# A nanobody against Legionella UPF0102 protein LFA_3775

Our target is UPF0102 protein LFA_3775, from Legionella.

Target sequence: MITQQTGRVAEKKALAYLQEQGLKLVTCNYSCRLGEIDLIMRDREYLVFIEVRSRTNANYGGGLASITYSKKQKIIKATSHYLLKNRVQDKFPLRFDVISLDGASSSIVWLKDAFGMDY

Starting nanobody: QVQLVESGGGSVQAGGSLRLSCAASGKFSDVDIVGWFRQAPGKEREGVAALLTEDGLTYYADSVKGRFTVSLDNAKNTVYLQMNSLKPEDTALYYCAANPFIRLRFLSPSSYSYWGQGTQVTVSA

Here is the predicted structure of the unmutated complex.
Amino acid sequence: MITQQTGRVAEKKALAYLQEQGLKLVTCNYSCRLGEIDLIMRDREYLVFIEVRSRTNANYGGGLASITYSKKQKIIKATSHYLLKNRVQDKFPLRFDVISLDGASSSIVWLKDAFGMDY
Amino acid sequence: QVQLVESGGGSVQAGGSLRLSCAASGKFSDVDIVGWFRQAPGKEREGVAALLTEDGLTYYADSVKGRFTVSLDNAKNTVYLQMNSLKPEDTALYYCAANPFIRLRFLSPSSYSYWGQGTQVTVSA
């Protein structure tokens, strides 16, 4: 039941990992009434919206976690809000990634393009 | 369900101004986003402006930026499109549109479920 502390640690680890992979930070913890985005980064021409997940509980196997339909909709709404507020609609190809940190194995799983814009 | 009715269209000389109104039968609080679209004869419908109803954020197509302003009056439950410095190229049938949810392509007609019947704007040289 200690999810908020591990979530913040997981976000810092994910950011450091992605920066090592060459991505550039745009902002973190973007929030609006419609939802929130953990990390917004640039990967070459892409504007990438990243969900960071952390599991410290042995009840879950592996580092991958599925994103529910409801969570995907909140991410898309928050992304749409970001694009409108920052006036960047159609300026970049968009991508939605997931970083999963498995506390049991200390592994990082980076799922690029984890769900499409056609959802 | 939201029914939309546009008004305020008409004829004006280039350089002039018009103000379009979009009245809703339901509350605009029931939709995330309102858009203005236009369609010139023989062309596809194109997005002109969008307004996020919750916080009033706006976005404009490059062709109208600086000349058009979209606004919402919650008390009158009406969205306006103020069109200044009108050009003959602005001649079109103008539509108000709305959707319960904002979508990634918020200047695309496919992102909107509710549509008005349109109001004609004609700009003469």

Every structure and binding outcome here is a prediction from a modelled interface, not a measurement.

## The CDR2 edge

Let's begin with Y59R, numbering sequentially along each chain rather than by an antibody scheme. The binder's Y59, in CDR2, rests against target R87 and Q89 and hydrogen-bonds to the Q89 backbone. The predicted binding outlook for Y59R is strongly negative, so the starting design remains our parent, the best design so far. The mutant has no reliable bound structure. Plausibly it misses the flat ring, and a positive charge beside target R87 may add to the cost.

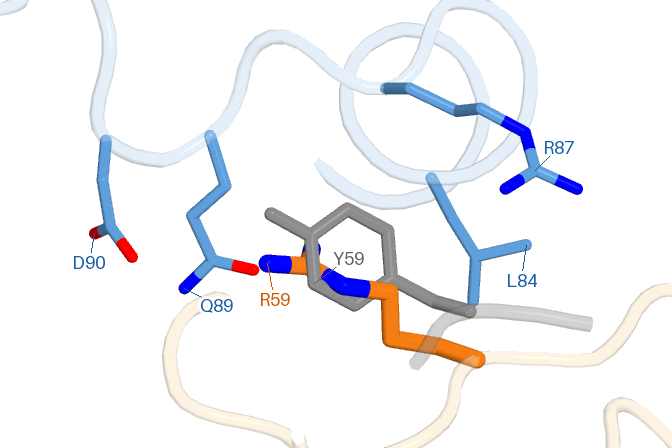
Y59R near target L84, R87, Q89 and D90, with the old side chain gray, the new one orange and target residues blue. The close-ups each come from a single predicted structure, whose polar contacts are dashed; some don't hold up in repeat predictions, and the text doesn't count them.

Next is D55H, in the same loop, where the aspartate hydrogen-bonds to target H81. Adding D55H to the binder should make binding much tighter, and this mutant becomes the parent. The histidine lies against target L34 and H81, suggesting that a ring suits this spot better than a small acid. Contacts shift elsewhere too: binder D32 gains a salt bridge to target K77, and binder L52 moves from target H81 to S80 and L84. Some of the benefit may come from that resettling.

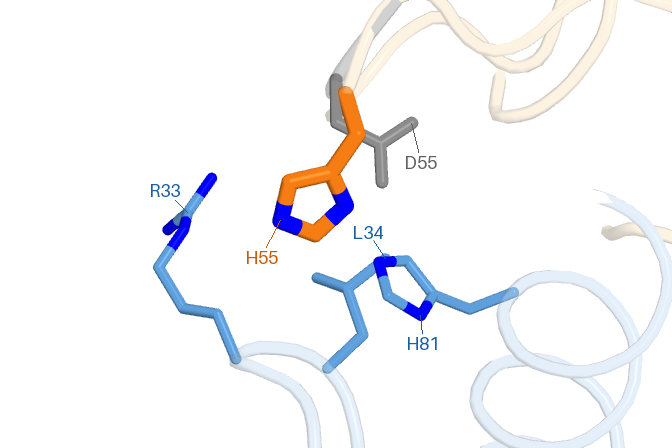
D55H with target R33, L34 and H81, the old binder laid onto the new pose.

Now take Y59I. In this parent, the tyrosine touches target L84 and Q89 and hydrogen-bonds to D90. As far as predicted binding goes, Y59I is detrimental, and we keep the tyrosine. Isoleucine still reaches L84 and Q89, but the bond to D90 disappears, as does the backbone hydrogen bond from binder L104 to target Q89. Tyrosine seems useful because it offers both a packing surface and a hydroxyl.

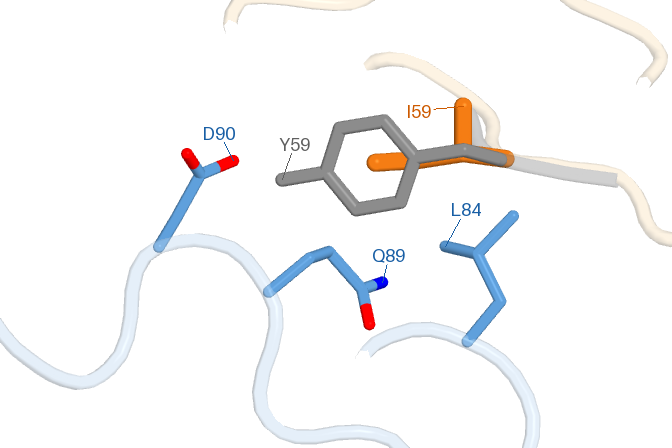
Y59I beside target L84, Q89 and D90.

## CDR3 and the target's helical face

Our next mutant combines D32S, L57M and L104S. D32, in CDR1, pairs with target K77, and L57, in CDR2, leans on target H81 and L84. L104, in CDR3, nestles among target I76, T79, S80 and F96, its backbone bonded to Q89. When we examine these edits together, predicted binding is greatly diminished, and none is kept. No dependable complex emerges. Losing a charge pair or putting a small polar group in a largely nonpolar site could each hurt, but we cannot separate the edits.

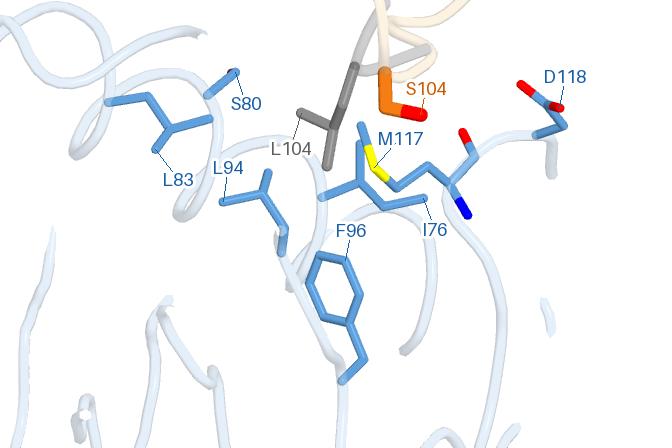
L104S, overlaid on the parent's pose, among target I76, S80, L83, L94 and F96.

What about F106N? This CDR3 phenylalanine lies across target S80, L84 and Q89. The binder with F106N is predicted to underperform the parent badly, so F106 stays. The mutant cannot be placed on the target with confidence. Asparagine is smaller and polar, and probably cannot cover target L84 as a phenyl ring does.

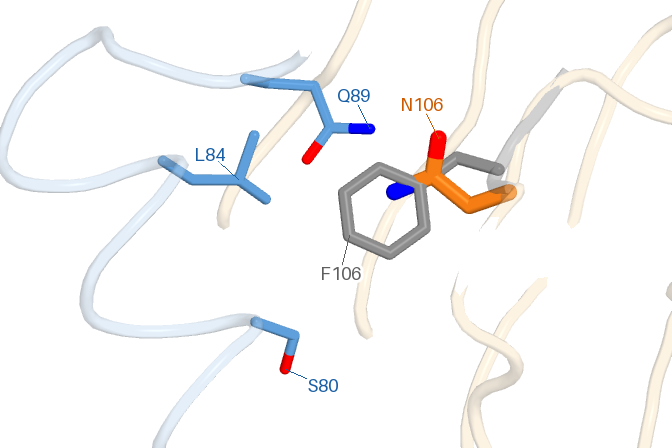
F106N, overlaid on the parent's pose, with target S80, L84 and Q89.

Consider L52P, I102V and L104G together. L52, in CDR2, touches target S80 and L84; I102, in CDR3, meets target I76, K77 and S80; and L104 fills the site by target F96. This variant is expected to engage the target far less strongly than the parent, and we set it aside. Its binding geometry is uncertain. Each edit trims a nonpolar side chain, and proline and glycine also change backbone flexibility, so several causes are possible.

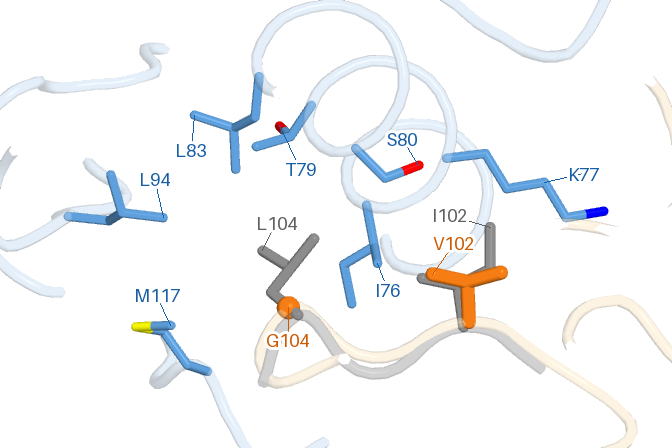
L104G and I102V, overlaid on the parent's pose, near target I76, K77, T79 and S80.

Between those CDR3 positions comes R103W, at an arginine that rests on target Y119. The computed binding outlook for R103W is strongly negative, and the parent stands. We have no trustworthy new contacts to explain this. Perhaps the rigid indole cannot fit where a flexible, charged chain does.

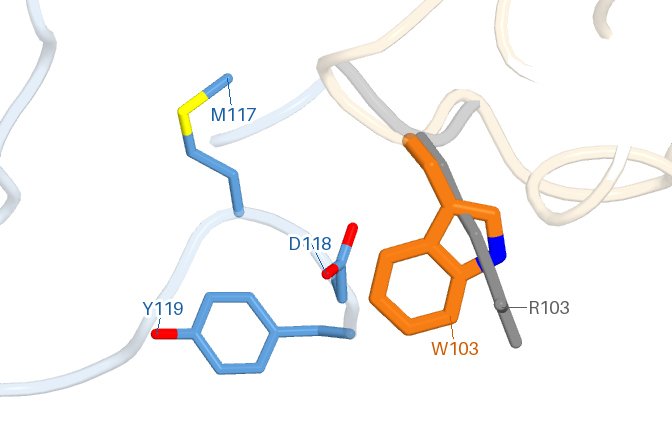
R103W, overlaid on the parent's pose, beside target M117, D118 and Y119.

## Around target R33, I76 and K77

Now we combine V34A, E54D and L57F. Binder V34, in CDR1, makes no lasting target contact. E54, in CDR2, touches target R33 and L34 and forms a salt bridge with R33, while L57 sits on target H81 and L84. Adding these edits should make binding much weaker, so they are dropped.

A34 still has no steady partner. D54 forms its salt bridge with target K77 instead, while touching L34 and making a backbone hydrogen bond to R33, and F57 extends its reach to target K85. Meanwhile, binder L52 loses target S80, and binder I102 loses target K77. These exchanges don't clearly explain so large a decline.

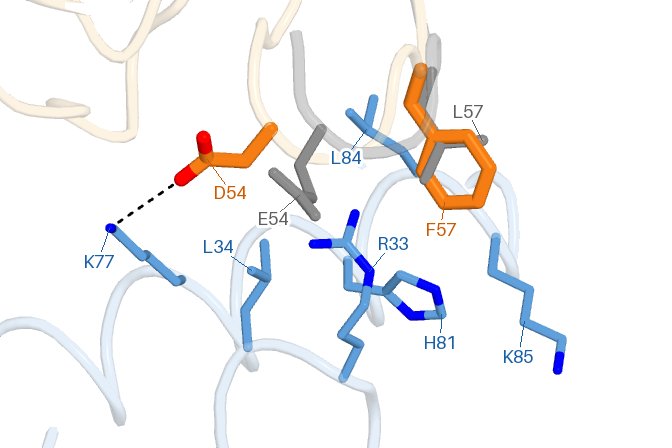
L57F and E54D with target R33, L34, K77, H81, L84 and K85.

Let's try L104V alone, at the leucine that contacts target I76, T79, S80 and F96. As far as binding the target goes, L104V is predicted to be highly detrimental, and leucine is retained. The mutant finds no convincing placement. Valine is nonpolar too, but it is shorter and branches closer to the backbone, so this site appears to need leucine's reach and shape.

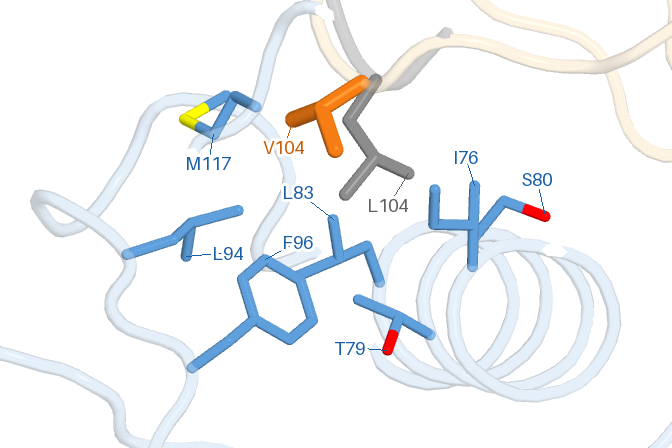
L104V, overlaid on the parent's pose, among target I76, T79, S80 and F96.

The next mutant carries L52T, F101Y and I102L. L52 contacts target S80 and L84; F101, in CDR3, touches target Q73; and I102 lies along target I76, K77 and S80. Examined as a set, these edits sharply diminish modelled binding, and the parent is unchanged. Without a credible bound structure, we cannot tell which edit is responsible.

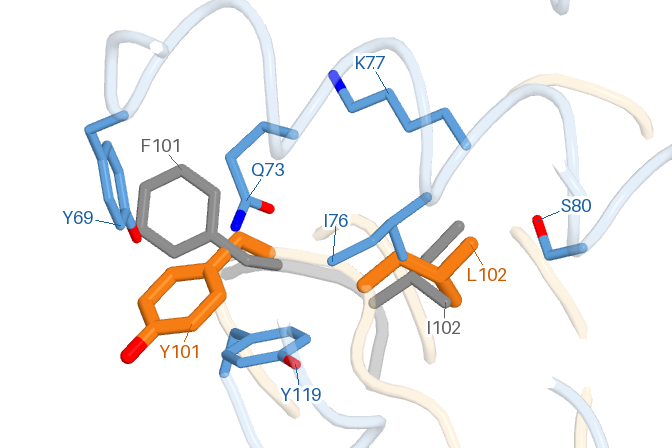
I102L and F101Y, overlaid on the parent's pose, near target Y69, Q73, I76, K77 and S80.

E54K reverses the charge of the glutamate that touches target L34 and pairs with R33. The binder with E54K is predicted to fall far short of the parent, so E54 remains. The mutant's position on the target is unresolved, but repulsion is a reasonable inference, since target R33 and K77 are both positive.

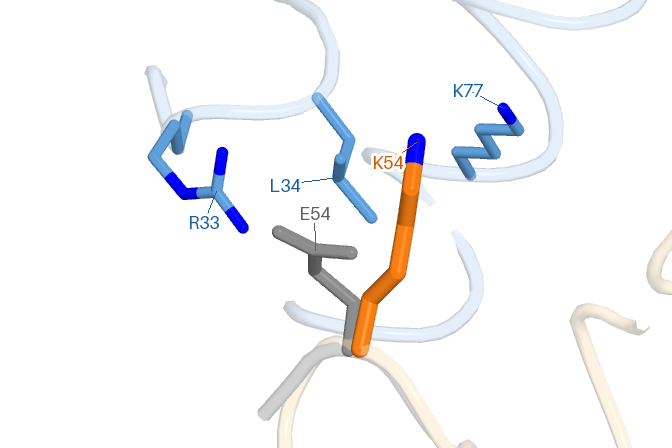
E54K, overlaid on the parent's pose, beside target R33, L34 and K77.

Here is I102L by itself, replacing the isoleucine against target I76, K77 and S80. The I102L variant is expected to engage the target more strongly than the parent, and we carry it forward. Leucine touches the same residues, while binder E54 gains a salt bridge to target K77 and binder L52 loses target S80. Moving the side chain's branch outward may improve the fit. It also suggests that the earlier mutant containing I102L suffers from L52T, F101Y or the combination.

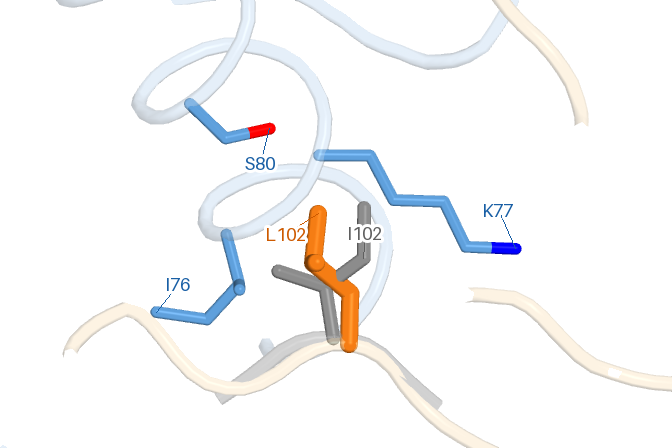
I102L against target I76, K77 and S80.

## CDR3 and its flanks

We turn to L52M, F101R and P109V. In the current parent, L52 touches target L84, F101 rests on target Y69, and P109, in CDR3, has no persistent target contact. The predicted binding outlook for this set is positive, and all three edits enter the parent. M52 keeps the L84 contact, and V109 still has no regular partner. R101 both lies against Y69 and hydrogen-bonds to it, and binder E54 now also presses against target K77. The new hydrogen bond is an appealing explanation, but no mutant isolates it.

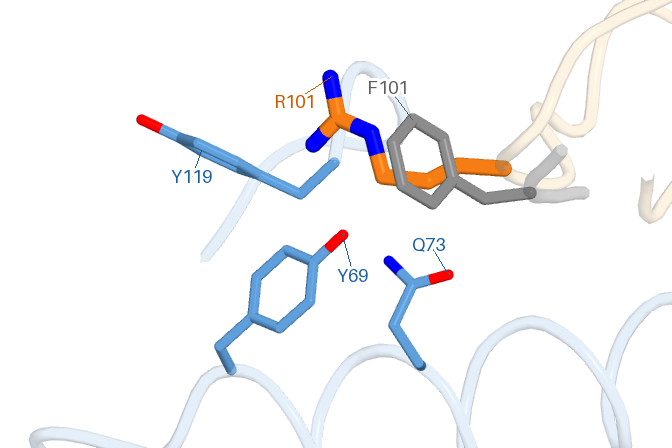
F101R with target Y69, Q73 and Y119.

Next is L102M, at a leucine now touching target I76 and K77. Adding L102M should make binding much weaker, so leucine stays. Methionine keeps those contacts and adds target S80, while binder H55 and R101 pick up target C32 and Q73, respectively. However, binder E54 trades target K77 for a salt bridge with R33, and H55 loses a hydrogen bond to target S80. The flexible, unbranched chain may unsettle the neighbouring polar contacts.

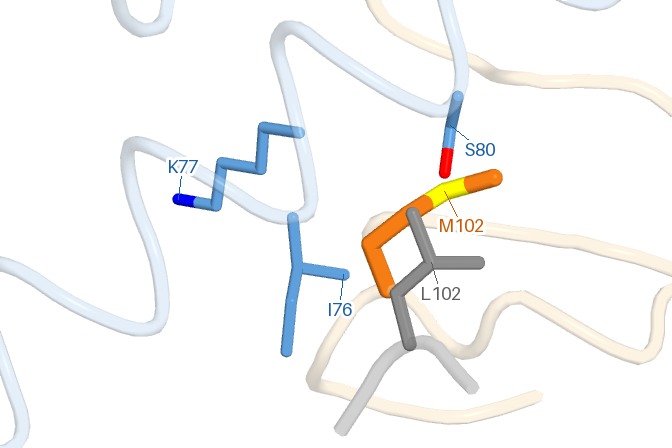
L102M against target I76, K77 and S80.

Now consider Y59Q, R103I and L104W. Y59 contacts target L84, Q89 and D90, hydrogen-bonding to D90; R103 only grazes target D118 and Y119; and L104 occupies its site by target I76 and F96. For predicted binding, this combination is severely detrimental, and we leave it behind. No well-defined complex results. Tryptophan may overfill the leucine's site, although either companion edit could also contribute.

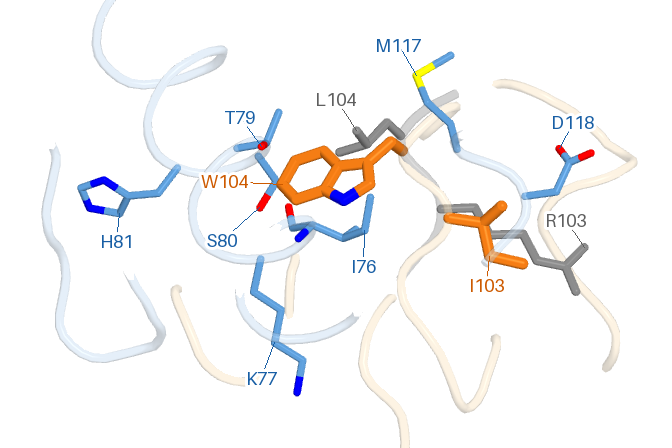
L104W and R103I, overlaid on the parent's pose, near target I76, T79, S80, M117 and D118.

Take L57V, R103Y and F106G. L57 lies against target H81, L84 and K85; R103 brushes target D118 and Y119; and F106 covers target S80, L84 and Q89. When we examine this mutant, computed binding is greatly diminished, and the parent holds. The bound arrangement is too uncertain to read. Losing the F106 ring is a plausible cause, in line with F106N, but the other edits may share the blame.

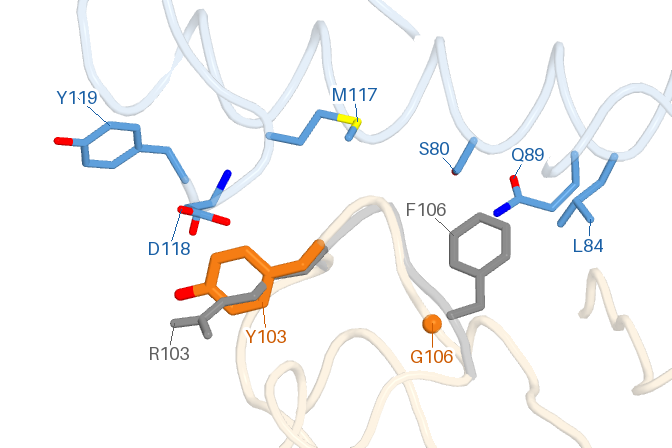
R103Y and F106G, overlaid on the parent's pose, with target S80, L84, Q89, D118 and Y119.

## The whole interface

The best design overall carries L52M, D55H, F101R, I102L and P109V. It is predicted to bind far better than the starting nanobody, and its interface is modelled with confidence.

Final sequence: QVQLVESGGGSVQAGGSLRLSCAASGKFSDVDIVGWFRQAPGKEREGVAALMTEHGLTYYADSVKGRFTVSLDNAKNTVYLQMNSLKPEDTALYYCAANPRLRLRFLSVSSYSYWGQGTQVTVSA

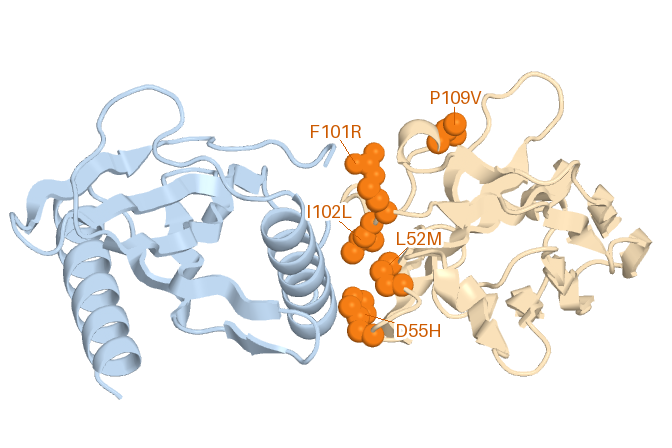
The whole final complex, target pale blue and binder pale orange, with side chains that differ from the start as orange spheres.

So what does this target want? The predictions favor closely fitted nonpolar side chains from CDR3: leucine at 102 against target I76 and K77, leucine at 104 reaching target F96, and phenylalanine at 106 over target L84. From CDR2, they favor histidine at 55 by target L34 and H81, and tyrosine at 59 bonding to target D90, with nonpolar M52 and L57 also covering target L84. Binder D32 and E54 supply negative charge for target K77. Arginine at 101 appears to suit target Y69, though its support comes only from a combined mutant.

The predictions argue against positive charge at binder positions 54 and 59, a shorter side chain at 104, methionine at 102, tryptophan at 103, and giving up the rings at 59 or 106. On this surface, even nonpolar side chains of similar size are not predicted to be interchangeable.